Engineer: The target is a META domain-containing protein from Flavobacterium, possibly a single domain of it: MKKVTLSLLTLALVSIGCNTAKKTTATASLEGTKWKLVELNGKPVSQTQMGKDVYLQLDAKDHRISGFSGCNGFGGTYTLKEGSRIELSQLMGTLMACPDLDTETAFLEVLRTVDNYNHNGKTLQLNKARMAPLAKFEAAK

The starting nanobody is: QVQLQESGGGLVQAGGSLRLSCAVSGISQKWQRSYWYRQAPGKQRELVAIIYRDLVKWYADSAKGRFTISRDNTKNTVYLQMDNLKPEDTAVYYCNAYEPYKHYWGQGTQVTVSS

Predicted structure:
Amino acid sequence: MKKVTLSLLTLALVSIGCNTAKKTTATASLEGTKWKLVELNGKPVSQTQMGKDVYLQLDAKDHRISGFSGCNGFGGTYTLKEGSRIELSQLMGTLMACPDLDTETAFLEVLRTVDNYNHNGKTLQLNKARMAPLAKFEAAK
Amino acid sequence: QVQLQESGGGLVQAGGSLRLSCAVSGISQKWQRSYWYRQAPGKQRELVAIIYRDLVKWYADSAKGRFTISRDNTKNTVYLQMDNLKPEDTAVYYCNAYEPYKHYWGQGTQVTVSS
């Protein structure tokens, strides 16, 4: 009698755990999420020749942006303001050459240009004013 | 107007060496990236080597250990030293210089490696 009721509740807790996992995968926060680049300046982006995704991540603890831009890791600072505004600054990275330098150059230039975002828990768009999105991302992990 | 002129190609026996030159004119004195590409008959153009900020270099696996890219800023010239040449290195070699968002191409120089 004791084992059966606990086993059913344990299965329900596993389902609750699965629901938690589904909630986590269904809704990603703007900060903390690894945002994989999927479109840049209106063109699809595939995995780099090094087999790595181009991505960014915003760390709420220290207000730093970091990621991989194509050939190099990069970092900087970000500020969020009312009305879905974002400012990215002090963008710096390591110095390596690789075949994906054109993507890296364009991506970092977009990050220096954008001033607002749109986020729905699965996707992130970075924009300049009311222009078409300059970069589109999907939540990774 | 930016112009690139390759030279130094020719016919060489397998195991031999060639040094390609690419004279660059009409570009910013501080351009930061130069490339060598090649195109073999019936194949798509492929990237062979990069020099970035005069010092940082990248090579395709087919070139690594045999080819050396270099740049002389006093002459605005990019070089490709090709050693231990193989018949599969036979191609037209193109240099390329990049200014942000635009690639400039030379006309190419033929390299033919006989067995």

Analyst: All structures and outcomes discussed here are computed predictions, plausible but not verified by measurement.

Engineer: Numbering each chain sequentially, what does W58H in the binder's CDR2 do?

Analyst: It ranks far worse than the starting design, which remains the current lead. Trp58 lies against the target's loop at Ala97, Cys98 and Pro99. The mutant has no reliable pose, so its contacts are unknown, but the smaller, more polar histidine probably cannot cover that nonpolar stretch.

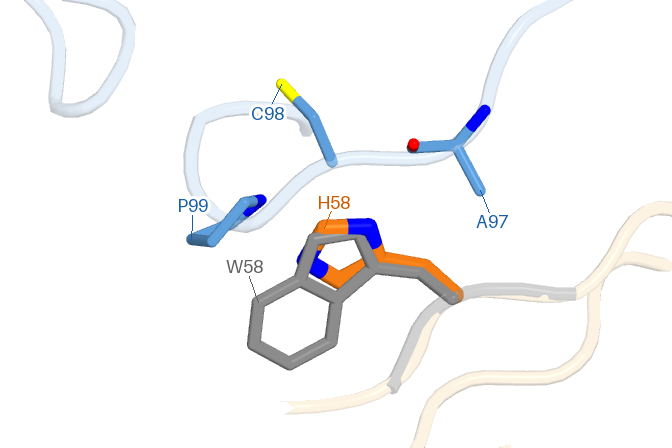
W58H overlaid on the lead's pose, with the old side chain gray, the new one orange, and target Ala97, Cys98 and Pro99 blue. Throughout, dashed lines are the polar contacts of just the one model drawn; the text counts only contacts that most of the models share.

Engineer: What about R33V/Y52M, in CDR1 and CDR2?

Analyst: That pair comes out far behind in the prediction. In the lead, Arg33 rests on target Leu101, forms a salt bridge with Asp102 and hydrogen-bonds to Thr105, while binder Tyr52 meets target Leu95. Valine cannot make those polar bonds, but with two mutations and an uncertain pose, neither can be singled out.

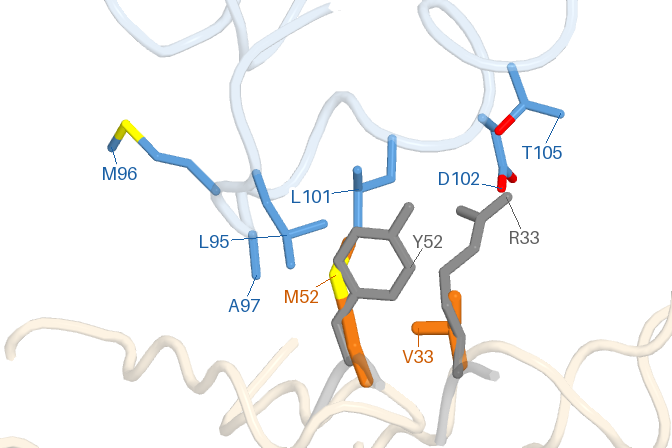
R33V/Y52M overlaid on the lead's pose, near target Leu95, Leu101, Asp102 and Thr105.

Engineer: And R53E/Y101Q, in CDR2 and CDR3?

Analyst: It underperforms badly in silico, with no dependable placement. Binder Arg53, which leans on target Leu95, has its charge reversed. Binder Tyr101, which grazes target Thr105 and Glu109, loses its ring. Either change could be responsible.

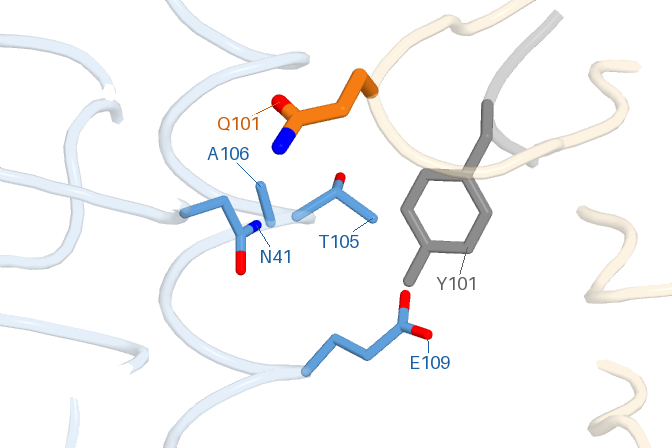
Y101Q with target Asn41, Thr105, Ala106 and Glu109.

Engineer: How does R33L do alone?

Analyst: It is expected to be a much weaker binder. Its contacts are unresolved, but leucine offers only hydrocarbon where arginine also pairs with target Asp102. That suggests nonpolar contact with target Leu101 is not enough.

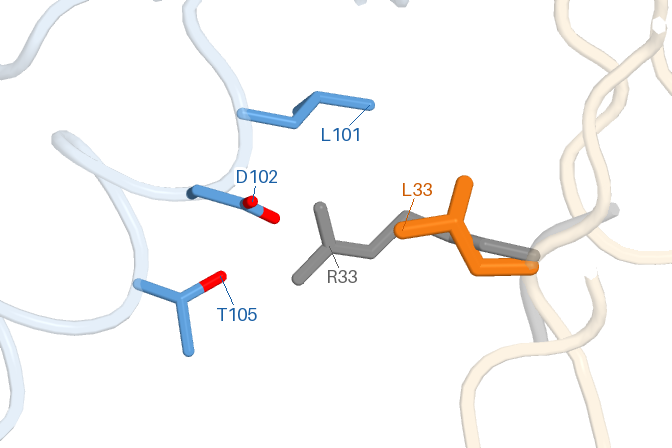
R33L overlaid on the lead's pose, beside target Leu101, Asp102 and Thr105.

Engineer: What if the mutation is R33Y?

Analyst: This also ranks far worse, and cannot be placed with confidence. Tyrosine has bulk and can donate a hydrogen bond, but it is neutral, so the missing charge opposite target Asp102 is again a likely cause.

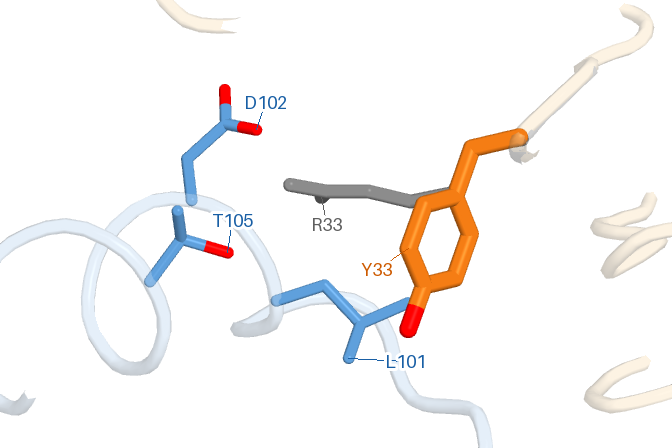
R33Y overlaid on the lead's pose, beside target Leu101, Asp102 and Thr105.

Engineer: What happens with Y52A in CDR2?

Analyst: It is predicted to be strongly deleterious. The ring that meets target Leu95 shrinks to a methyl group, and no clear pose emerges. Alanine may leave too little nonpolar surface facing the target's loop.

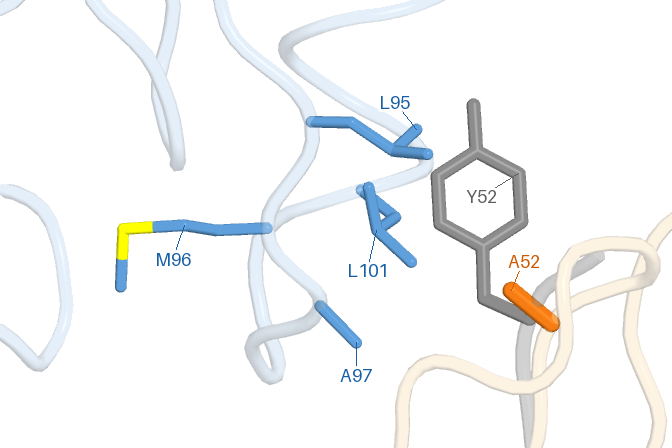
Y52A overlaid on the lead's pose, with target Leu95, Met96, Ala97 and Leu101.

Engineer: And nearby, I50S?

Analyst: That mutant falls far behind in the prediction. Binder Ile50 sits against target Cys98. The new arrangement is uncertain, but a small, polar serine would plausibly leave a gap in that hydrophobic contact.

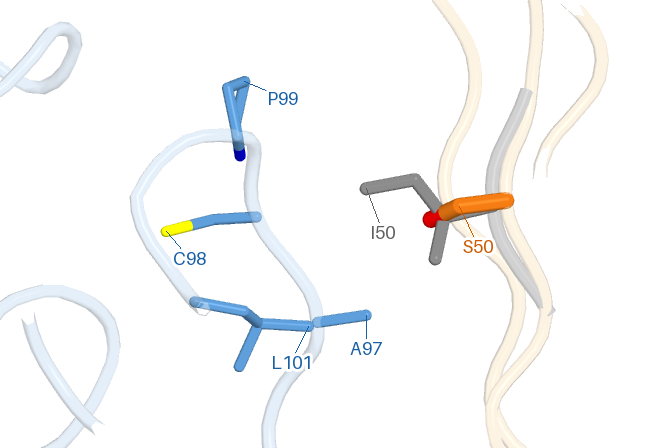
I50S overlaid on the lead's pose, with target Ala97, Cys98, Pro99 and Leu101.

Engineer: How about Y35H in CDR1?

Analyst: It ranks far below the current lead and yields no trustworthy pose. Binder Tyr35 only brushes target Leu101 and Asp102, so its contacts do not explain a loss this large.

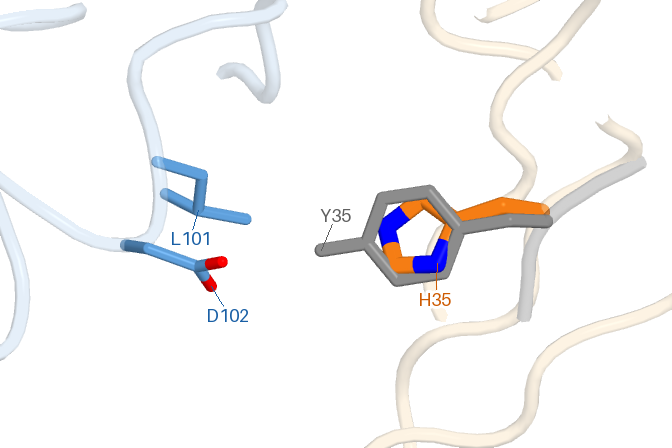
Y35H beside target Leu101 and Asp102.

Engineer: What comes of combining mutations as R33L/Y52A?

Analyst: The combination underperforms heavily in silico, as each does alone. It removes the binder's charge opposite target Asp102 and its ring against target Leu95. The pose is unresolved, with no sign that one change compensates for the other.

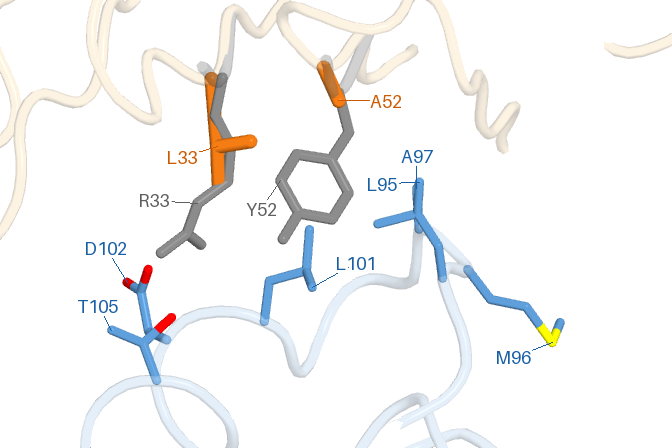
R33L/Y52A overlaid on the lead's pose, near target Leu95, Leu101, Asp102 and Thr105.

Engineer: And R33W/Y98N, across CDR1 and CDR3?

Analyst: A much weaker binder is expected, with no settled pose. Tryptophan cannot replace the salt bridge to target Asp102, and asparagine removes a binder ring that lightly touches target Asp102 and Thr105. Their effects cannot be separated here.

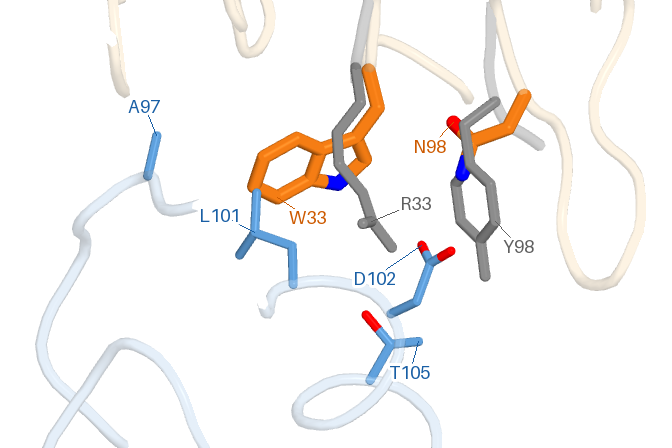
R33W/Y98N overlaid on the lead's pose, with target Ala97, Leu101, Asp102 and Thr105.

Engineer: What does Y35S do?

Analyst: It is predicted to be highly deleterious, and its contacts cannot be assigned. Neither serine nor histidine substitutes for binder Tyr35, despite its marginal contact with target Leu101 and Asp102. Perhaps tyrosine supports neighboring binder side chains.

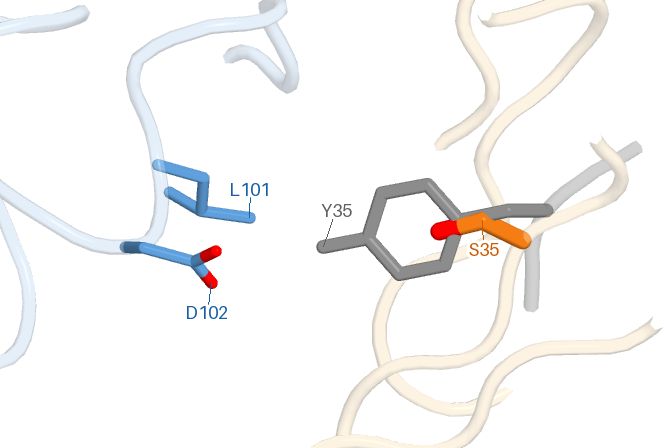
Y35S beside target Leu101 and Asp102.

Engineer: How does R33F/Y98R fare?

Analyst: It ranks far worse, without a credible pose. The binder loses the arginine paired with target Asp102 and gains one at another position near that residue. Simply having a positive charge in the area seems insufficient, though either mutation could be doing harm.

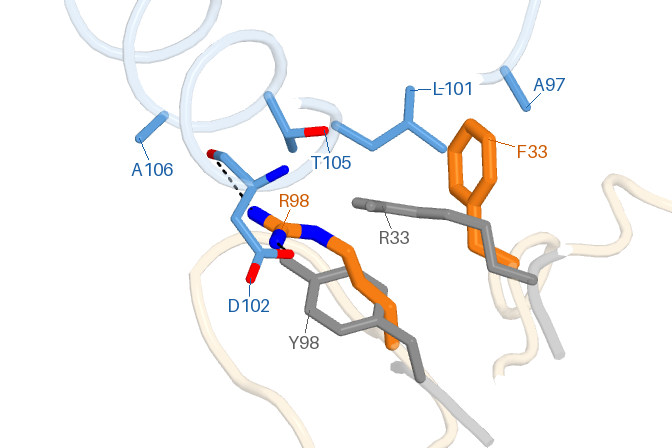
R33F/Y98R with target Ala97, Leu101, Asp102, Thr105 and Ala106.

Engineer: What about H103Y in CDR3?

Analyst: The prediction puts it far behind. Binder His103 hydrogen-bonds to target Asp102. The mutant's geometry is uncertain, but the longer tyrosine may be unable to present its donor at the right distance.

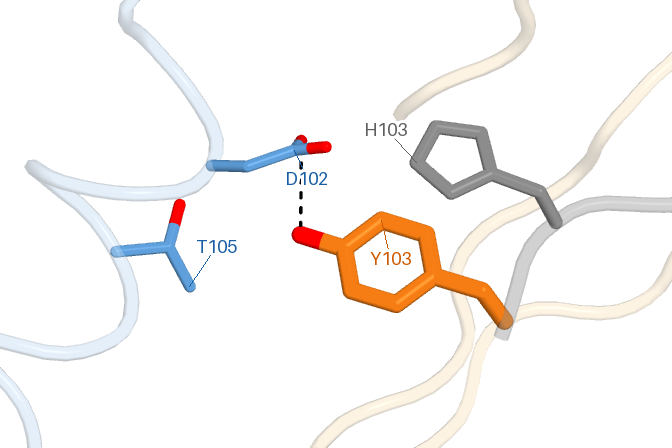
H103Y with target Asp102 and Thr105.

Engineer: And Y98T in the same loop?

Analyst: It underperforms by a wide margin in silico and has no convincing placement. The faint contacts of binder Tyr98 with target Asp102 and Thr105 do not account for that. Its ring might help shape CDR3.

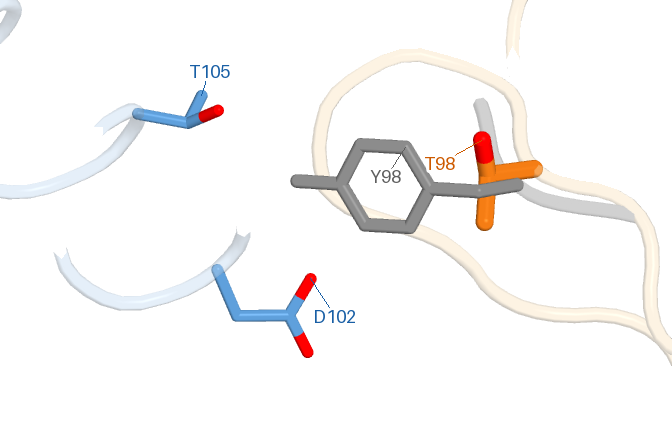
Y98T overlaid on the lead's pose, beside target Asp102 and Thr105.

Engineer: What is the effect of V56Q in CDR2?

Analyst: It is expected to bind much more weakly, so the starting design is still the current lead. Binder Val56 nestles against target Leu95, Met96 and Ala97. Glutamine's contacts are unknown, but a longer, polar side chain probably fits this nonpolar patch poorly.

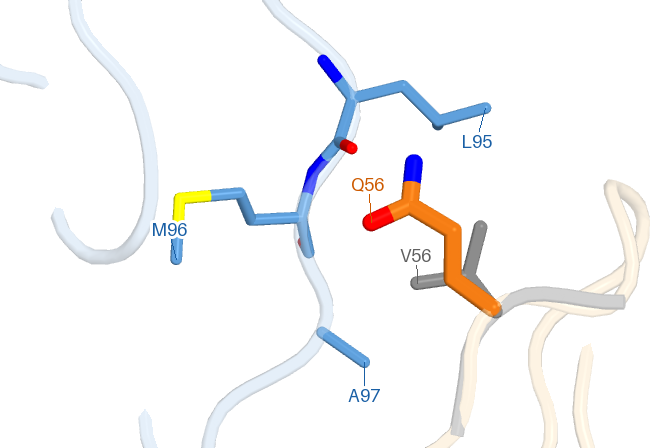
V56Q overlaid on the lead's pose, with target Leu95, Met96 and Ala97.

Engineer: How about Y101K in CDR3?

Analyst: It comes out ahead in the prediction and becomes the current lead. Where binder Tyr101 only skims target Thr105 and Glu109, Lys101 forms a salt bridge with Glu109. A flexible, positive side chain reaching that acidic helix residue likely explains the gain.

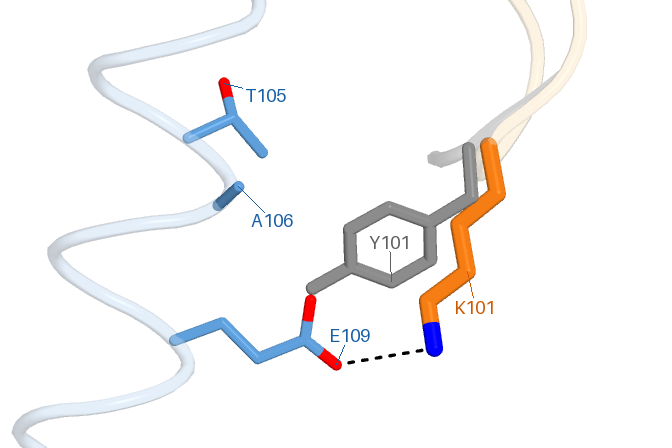
Y101K with target Thr105, Ala106 and Glu109.

Engineer: On that background, what does I50V/V56L do in CDR2?

Analyst: It ranks far worse than the current lead and is dropped. Binder position 50, against target Cys98, loses a carbon, while position 56, against target Leu95 to Ala97, gains one and branches differently. Both stay hydrophobic, yet no reliable pose results, suggesting that shape matters at one or both.

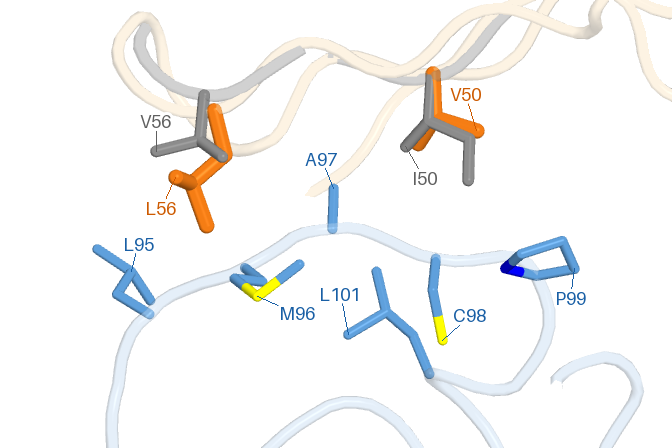
I50V/V56L overlaid on the lead's pose, with target Leu95 through Pro99 and Leu101.

Engineer: And Y52V/K101F, in CDR2 and CDR3?

Analyst: This mutant outperforms the current lead in silico, and both mutations are kept. Binder Phe101 gives up the salt bridge and lies against target Thr105, Ala106 and Glu109. Binder Tyr52 rests on target Leu95 and Leu101 in the Y101K design, whereas Val52 only grazes Ala97 and Leu101. Binder Arg53 and Val56 also lose their contact with target Leu95.

The new packing on the helix may outweigh those losses, but neither mutation appears alone, so neither can take the credit. Valine may retain useful bulk that alanine lacks, or Phe101 may compensate for it.

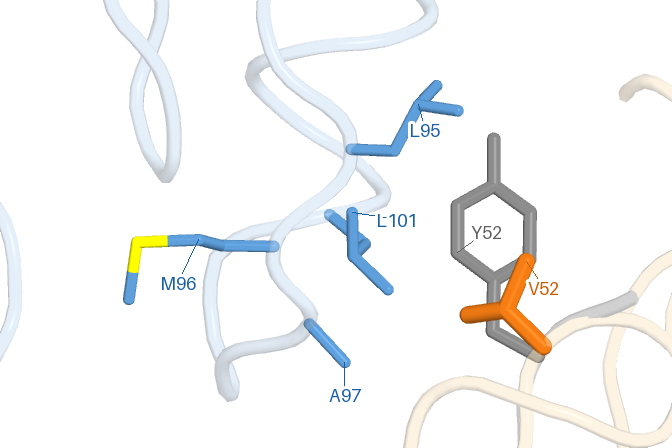
Y52V with target Leu95, Met96, Ala97 and Leu101.

Engineer: Which design is best overall?

Analyst: The one carrying Y52V/Y101F relative to the start. It ranks far better than the starting design, and its predicted interface is moderately confident. Its sequence is: QVQLQESGGGLVQAGGSLRLSCAVSGISQKWQRSYWYRQAPGKQRELVAIIVRDLVKWYADSAKGRFTISRDNTKNTVYLQMDNLKPEDTAVYYCNAYEPFKHYWGQGTQVTVSS

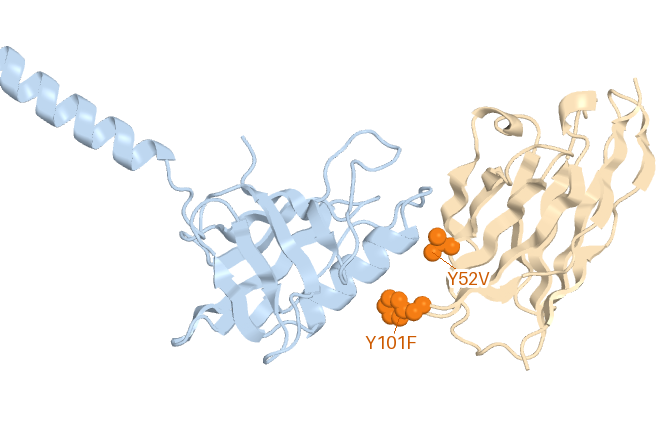
The whole final complex, with the target pale blue, the binder pale orange, and binder Val52 and Phe101 as orange spheres.

Engineer: So what does this target want from a binder?

Analyst: The predictions favor nonpolar cover for its loop. Binder Trp58 spans target Ala97 to Pro99, Ile50 meets Cys98, Val56 meets Met96 and Ala97, and framework Leu47, which no mutant changes, meets Pro99. On the helix, they favor polar partners for target Asp102: a salt bridge from binder Arg33 and a hydrogen bond from His103. In the final design, Arg33 also lies against target Leu101 and hydrogen-bonds to its backbone.

Binder position 101 does well when it engages the helix, either as lysine paired with target Glu109 or, together with Val52, as phenylalanine across target Thr105, Ala106 and Glu109.

On the binder, the predictions argue against uncharged replacements for Arg33, polar residues at 50, 56 or 58, alanine at 52 and tyrosine at 103. Even the conservative I50V/V56L is disfavored. They also favor keeping Tyr35 and Tyr98, whose light contacts understate how much they appear to matter.